# Designing a minibinder against a halobacterial methyltransferase domain

An aspartate sits in a loop on the target's surface, offering a partner both its backbone and its negative charge, with two greasy isoleucines immediately after it. The target is a methyltransferase type 11 domain-containing protein from Halobacteria, and the binder has 66 residues. All structures and binding effects described here come from computation, not from laboratory measurement.

Target sequence: MDTPLLLDVGGGRNPEPEHLNVDLRSIPEVDIIAAADELPISDETIDRVHVNSLVPHLNDYNRAFEEWSRVLKPGGDLIVAATHAHSTGIVQDADHRSWSWTSETPAYFDHEHPFAYYNKTELDLIECDVVAWARPDRKWLYPWSWAFSQTVKRITPEVADELMKLPFSGGRVRARYRKRVLEDDLA

Starting binder: MEEPPDIIIYNFGNPPKLAKKLEKIAKNPKKIKALVLFIVEDPSKVEKIIEELSKKYPQFEFEIEQ

Predicted complex (target, then binder):
């Protein structure tokens, strides 16, 4: 029975279940102490890399994407969730250092994008969604948050970008990439 | 280690959590060489555990981080 090797980059104190947790911090929840853009992992070792809301905290996420692609096996998955550009969290988190995402941002890391030369990844963008959340941190807003999340599930990501401009909205852009299987990988 | 490890795992003295993770790495079809570094205040607390894990996973290396 083969067990896939799953990596949660920037997992912090609440990593994805069944994933090896990567974080800069030396705390008991972390399995691999490392920067997101410099992983102590050999090429093509990981079946899935999962990154939740780490992107706005990075100094050079082009370099980070290249590293995540490097450690992935051909055919492996990269799943990235980043705070949506119109989400309140993007402007209030003191540790945010870089631009956040709209539904159009993930395509820049697809190998066929006109601006793919910004980085050297071999990734295919498979799926991009805007995911609104029901936020328990504002319980009086929960009926709105739930209704909003249900609406966002049923519309295109581009329309969802516009809806994220509404007050009291929150959400993430979630992108799934597949690492390309090149002919040289088969030789 | 003469050749570099494929992955470096840290453990803060939680053997059951470590055992679960090592099992998953060992069952991966790629033969992954892991280096496990124990971060503990008292090295004697992990010496027996290191001995047992070294026997169970001869492909892995176990060290105590200073």
């Amino acid at each position: 029975m083969d067990t896939p090797l799953l990596l949660d980059v920037g997992g912090g104190r609440n990593p994805e279940p069944e994933h090896l947790n990567v974080d800069l911090r030396s705390i008991p929840e972390v399995d691999i102490i490392a920067a997101a853009d410099e992983l102590p992992i050999s090429d093509e070792t990981i079946d899935r890399v999962h990154v939740n809301s780490l992107v706005p905290h990075l100094n050079d996420y082009n370099r980070a994407f290249e590293e995540w692609s490097r450690v992935l096996k051909p055919g492996g998955d990269l799943i990235v969730a980043a705070t949506h550009a119109h989400s309140t969290g993007i402007v209030q988190d003191a540790d945010h250092r870089s631009w956040s995402w709209t539904s159009e941002t993930p395509a820049y890391f697809d190998h066929e994008h006109p601006f793919a030369y910004y980085n050297k990844t071999e990734l295919d963008l498979i799926e991009c969604d805007v995911v609104a959340w029901a936020r328990p941190d504002r319980k009086w807003l929960y009926p709105w948050s739930w209704a909003f999340s249900q609406t966002v599930k049923r519309i295109t990501p581009e329309v969802a970008d516009e809806l994220m401009k509404l007050p009291f909205s929150g959400g993430r852009v979630r992108a799934r990439y597949r690492k390309r299987v090149l002919e040289d990988d088969l030789a | 280690m003469e050749e570099p490890p494929d992955i470096i795992i840290y453990n803060f003295g939680n053997p059951p959590k470590l055992a679960k993770k090592l099992e998953k790495i060992a069952k991966n079809p790629k033969k992954i060489k892991a280096l496990v570094l124990f971060i503990v205040e008292d090295p004697s607390k992990v010496e027996k555990i290191i001995e047992e894990l070294s026997k169970k996973y001869p492909q892995f290396e176990f060290e105590i981080e200073q």

The binder's first strand lies along the target's stretch from Asp31 to Ser42, while its first helix and the following loop supply polar contacts. Each design is compared with the incumbent, the best design so far.

## 1. Positions 5 and 6

Changing proline 5 to tyrosine and aspartate 6 to arginine gives a large loss of predicted affinity. Binder Pro5 only grazes target Ser42, but Asp6 rests against it and forms both a backbone pairing and another hydrogen bond. The variant cannot be placed reliably. A long, positive arginine may suit this spot poorly, although the tyrosine could also be responsible.

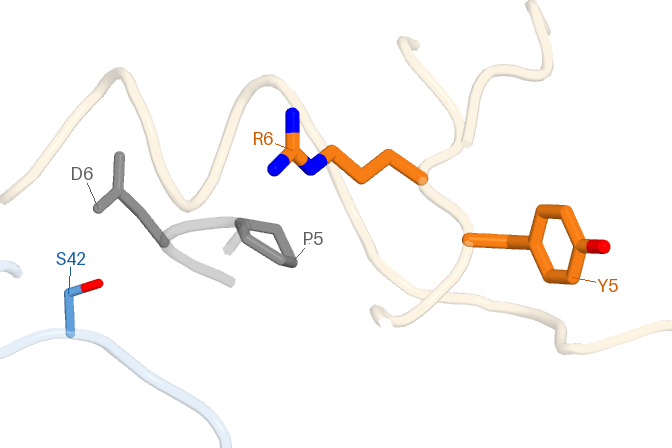
Proline 5 to tyrosine and aspartate 6 to arginine near target Ser42, laid onto the earlier pose, with old side chains gray, new ones orange and target residues blue. Throughout, dashed lines are the polar contacts of just the one model drawn; the text counts only contacts that most of the models share.

## 2. Position 25

Per the model, isoleucine 25 to tyrosine probably lowers affinity sharply. In the binder's first helix, Ile25 makes only glancing contact with target Leu5, and with tyrosine no dependable binding arrangement emerges. So light a contact hardly explains the loss. The larger ring may crowd the interface or disturb the binder's fold.

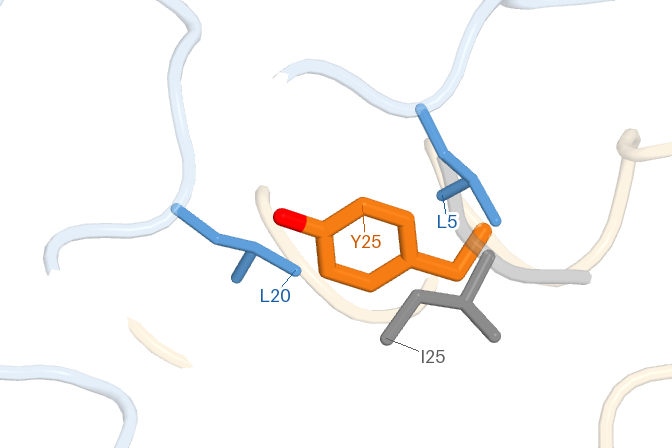
Isoleucine 25 to tyrosine, with target Leu5 and Leu20.

## 3. Position 30

In the lysine 30 to arginine variant, the binder's predicted hold is weaker. Both loop side chains are positive, and both residues hydrogen-bond to target Thr45 and to the backbone of Asp43 and Glu44. The unchanged contacts leave the decline unexplained.

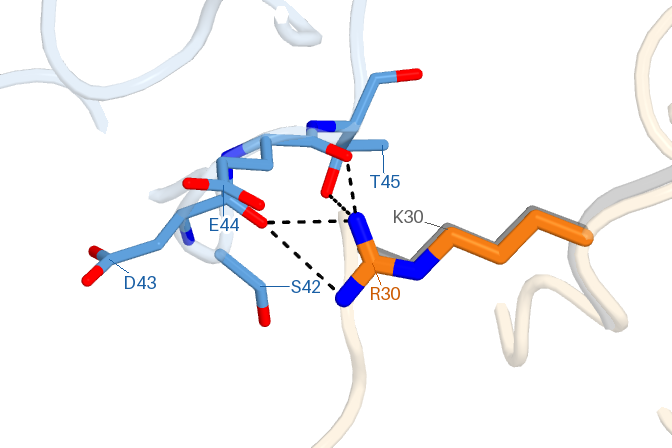
Lysine 30 to arginine, with target Ser42, Asp43, Glu44 and Thr45.

## 4. Positions 8, 17 and 28

Judged against the incumbent, isoleucine 8 to threonine, lysine 17 to glutamate and asparagine 28 to valine confer greatly diminished predicted binding. Binder Ile8 lies against target Pro40, Lys17 skims Pro28, Glu29 and Asp31, and Asn28 hydrogen-bonds to Lys73 and the Thr3 backbone. The variant's placement is uncertain. Threonine offers less greasy surface, glutamate brings negative charge toward acidic residues, and valine's side chain cannot hydrogen-bond. Any of these could contribute.

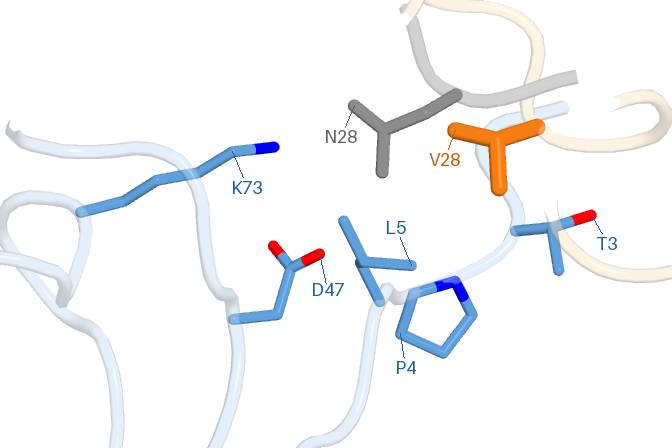
Asparagine 28 to valine, with target Thr3, Pro4, Leu5, Asp47 and Lys73.

## 5. Positions 6, 7 and 12

Introduced together, aspartate 6 to tryptophan, isoleucine 7 to tyrosine and phenylalanine 12 to asparagine leave predicted affinity severely compromised. Binder Asp6 normally engages target Ser42, Ile7 nestles against Ile32 and Ile41, and Phe12 covers Ser26, Ile27 and Pro28. No trustworthy complex results. Added bulk at one end of the strand and a lost ring at the other are both plausible causes.

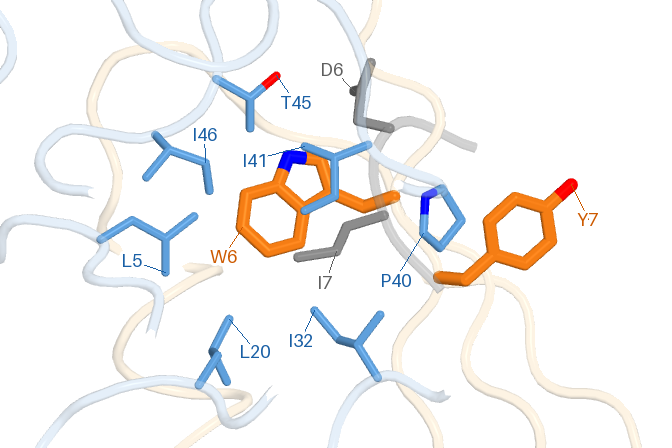
Aspartate 6 to tryptophan and isoleucine 7 to tyrosine, laid onto the earlier pose, with target residues including Ile32, Pro40 and Ile41.

## 6. Position 12

The phenylalanine 12 to tryptophan variant is roughly at parity in predicted affinity. The larger ring keeps target Ser26, Ile27 and Pro28 and also reaches Val30 and Ile33. However, binder Ile8 loses target Pro40, and binder Ile9 loses target Leu20 and Ile32. The local gain may be offset along the strand, and the incumbent stays.

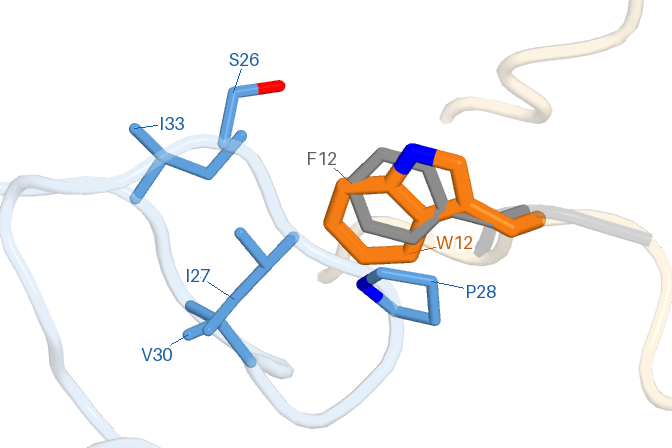
Phenylalanine 12 to tryptophan, with target Ser26, Ile27, Pro28, Val30 and Ile33.

## 7. Positions 6 and 17

The model suggests that aspartate 6 to lysine with lysine 17 to isoleucine greatly lowers affinity. The first edit reverses the charge facing target Ser42, and the second removes a positive charge near target Glu29 and Asp31. The binder finds no convincing position. Every replacement of Asp6 so far accompanies a large loss, but none is tested alone.

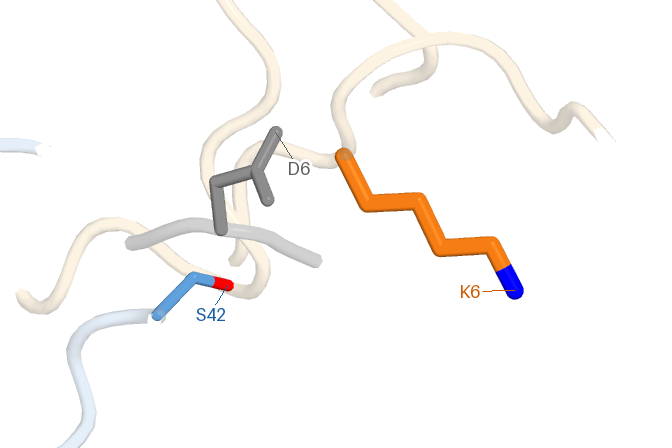
Aspartate 6 to lysine near target Ser42, laid onto the earlier pose.

## 8. Position 12

With phenylalanine 12 to tyrosine, the computed grip on the target is weaker. Tyrosine still lies against target Ile27 and Pro28, and trades packing on Ser26 for a hydrogen bond. Binder Ile8 loses target Pro40, and binder Tyr10 loses its packing against target Asp31. The new bond apparently fails to pay for these shifts, which tryptophan may have balanced with its wider reach.

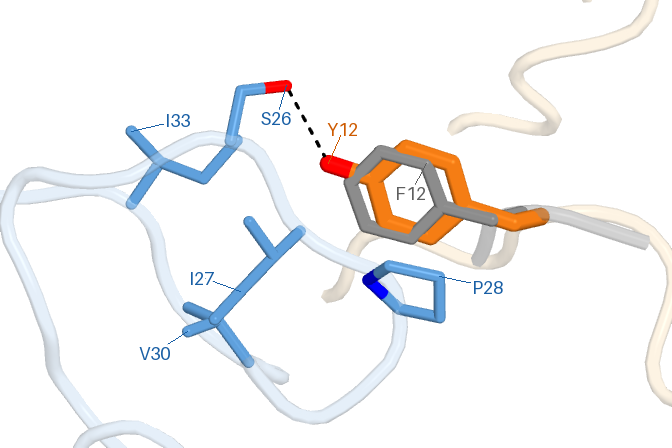
Phenylalanine 12 to tyrosine, with target Ser26, Ile27, Pro28, Val30 and Ile33.

## 9. Positions 10 and 32

Relative to the incumbent, tyrosine 10 to glutamate and isoleucine 32 to proline confer much poorer predicted binding. Binder Tyr10 pairs backbones with target Asp31 and lies across it, Ile32 and Ile33. The binder's own Ile32 touches target Thr45. The variant has no reliable docking arrangement. Glutamate puts charge on a greasy patch and proline restricts the loop, so either could do harm.

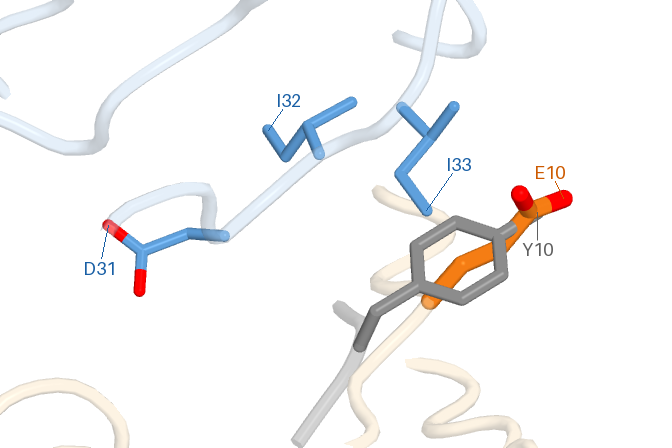
Tyrosine 10 to glutamate, with target Asp31, Ile32 and Ile33.

## 10. Position 3

Introduced into the binder, glutamate 3 to serine gives an improved predicted affinity. Neither residue touches the target consistently, so contacts offer no explanation. Removing a negative charge might ease repulsion from this acidic target. The design becomes the incumbent, and Ser3 is carried forward.

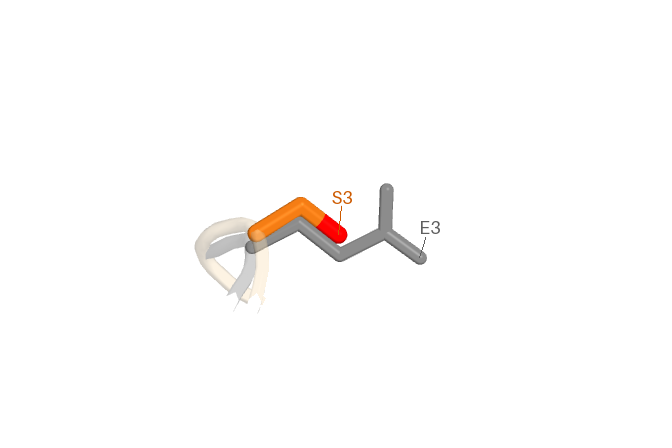
Glutamate 3 to serine, with no target residue close enough to draw.

## 11. Position 18

The leucine 18 to valine variant shows a loss of predicted affinity. Neither residue has a lasting target contact. Elsewhere, binder Lys17 gains a salt bridge to target Asp31 and binder Asn28 a hydrogen bond to target Asp47, while binder Ile8 loses target Pro40. Valine is smaller and less suited to helices, so it may unsettle the binder's first helix. Leu18 stays.

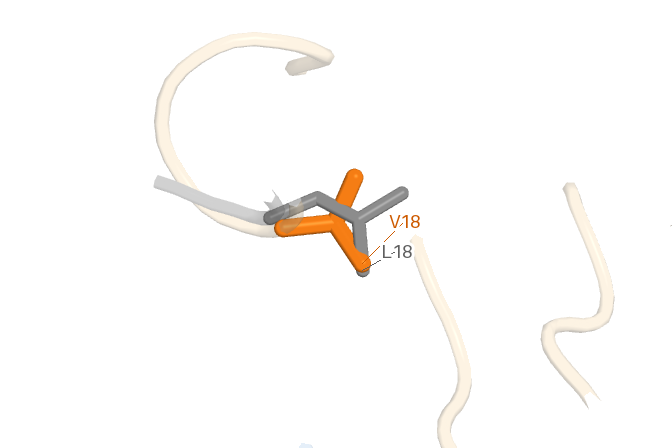
Leucine 18 to valine, with no target residue near enough to show.

## 12. Position 30

According to the model, lysine 30 to tyrosine probably lowers affinity drastically. Lysine reaches target Thr45 and the backbone of Asp43 and Glu44, whereas the tyrosine variant cannot be positioned with confidence. Together with the milder loss for arginine, this suggests that the acidic loop prefers a positive charge on a slender side chain.

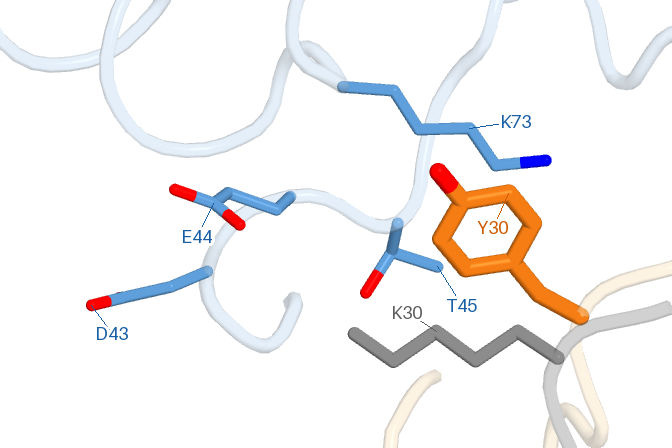
Lysine 30 to tyrosine, with target Asp43, Glu44, Thr45 and Lys73.

## 13. Positions 9, 21 and 35

With isoleucine 9 to leucine, lysine 21 to asparagine and leucine 35 to phenylalanine, the modelled hold is stronger. Binder Leu9 keeps target Ile32 but releases Leu20. Binder Asn21 still touches target Leu20 and replaces lysine's salt bridge to Asp31 with a hydrogen bond. Position 35 remains without steady target contact.

Meanwhile, binder Lys17 gains a salt bridge to target Asp31 and a hydrogen bond to the Glu29 backbone. The shorter asparagine may make room for it, but no edit can be credited alone. All three enter the new incumbent.

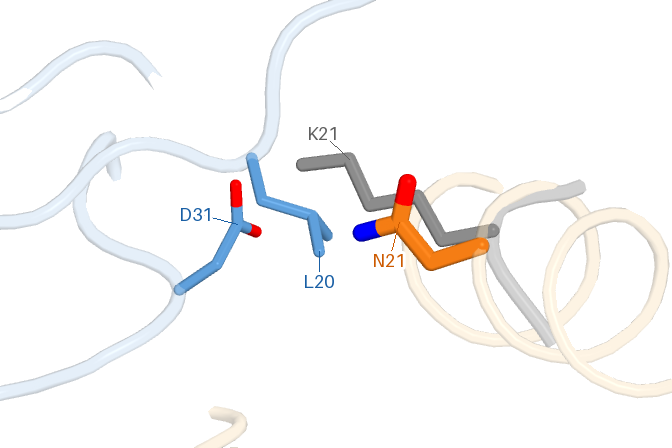
Lysine 21 to asparagine, with target Leu20 and Asp31.

## 14. Positions 32 and 37

Against the incumbent, isoleucine 32 to leucine and leucine 37 to isoleucine confer improved predicted binding. Binder Leu32 rests on target Thr45 as isoleucine did, and position 37, in the second strand, has no persistent target contact either way. Binder Asn28 even loses its hydrogen bond to target Lys73. The contacts do not account for the gain, which might reflect better internal packing. Both edits are carried forward.

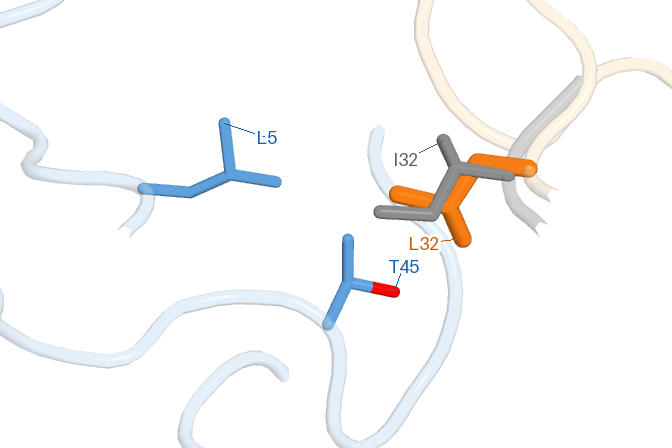
Isoleucine 32 to leucine, with target Leu5 and Thr45.

## 15. Positions 10 and 12

Together, tyrosine 10 to glutamate and phenylalanine 12 to leucine give a compromised predicted affinity. Binder Glu10 keeps the backbone pairing with target Asp31, still touches Ile33 and adds a hydrogen bond to its backbone, but loses Ile32. Binder Leu12 retains target Ser26 and Ile27 but misses Pro28. Binder Lys17 gains packing against target Asp31 and loses a hydrogen bond to the Pro28 backbone.

Reduced coverage of the greasy surface may explain the decline. Glu10 also permits a modelled complex here, so it need not be the sole culprit in design 9.

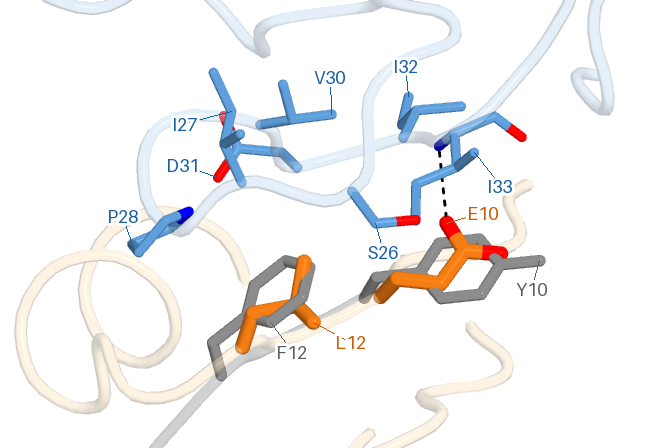
Tyrosine 10 to glutamate and phenylalanine 12 to leucine, with target Ser26, Ile27, Pro28 and Val30 through Ile33.

## 16. Positions 9, 12 and 20

The variant with leucine 9 to tryptophan, phenylalanine 12 to methionine and lysine 20 to glycine suffers a large loss of predicted affinity. In the incumbent, binder Leu9 touches target Ile32, Phe12 covers Ser26 through Pro28, and Lys20 forms a salt bridge with Glu18. The variant's binding mode is unresolved. Tryptophan may crowd the strand, methionine lacks a flat ring, and glycine gives up the charge and may loosen the helix.

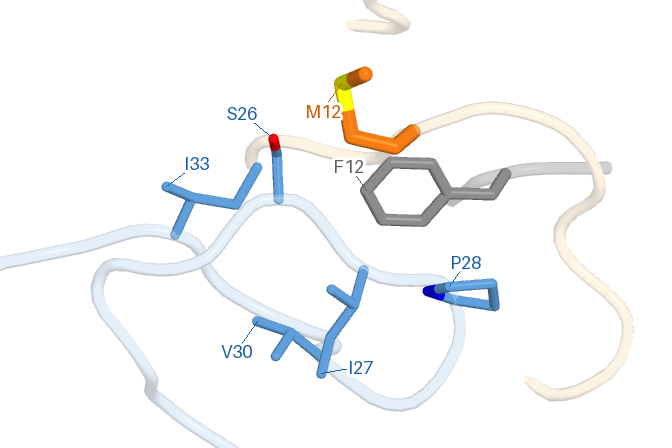
Phenylalanine 12 to methionine, with target Ser26, Ile27, Pro28, Val30 and Ile33.

## What the target wants

The best design overall is design 14, which carries Ser3, Leu9, Asn21, Leu32, Phe35 and Ile37. Its interface is confidently modelled, and its predicted binding is far better than that of the start.

Final binder: MESPPDIILYNFGNPPKLAKNLEKIAKNPKKLKAFVIFIVEDPSKVEKIIEELSKKYPQFEFEIEQ

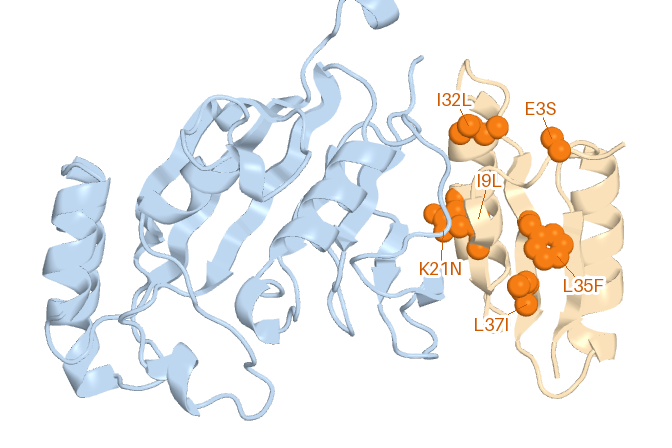
The final complex, with the target pale blue, the binder pale orange and side chains that differ from the start as orange spheres.

The predictions favor a binder whose Asp6, Ile8 and Tyr10 pair backbones with target Ser42, Pro40 and Asp31. Aliphatic side chains at binder positions 7 to 9 meet target Ile32, Pro40 and Ile41, Tyr10 covers Ile32 and Ile33, and phenylalanine or tryptophan at 12 suits Ser26 through Pro28.

Around this core, the favored design answers acidic residues with lysines: binder Lys17 at target Asp31, Lys20 and Lys24 at Glu18, and Lys30 at the Glu44 backbone. Binder Asn21 adds a hydrogen bond to target Asp31, and Leu32 rests on Thr45.

Single edits argue against tyrosine at binder positions 12, 25 and 30, arginine at 30 and valine at 18. Combined edits suggest, less firmly, keeping Asp6 and Tyr10. The predictions also reward attention beyond the interface, as serine at position 3 shows.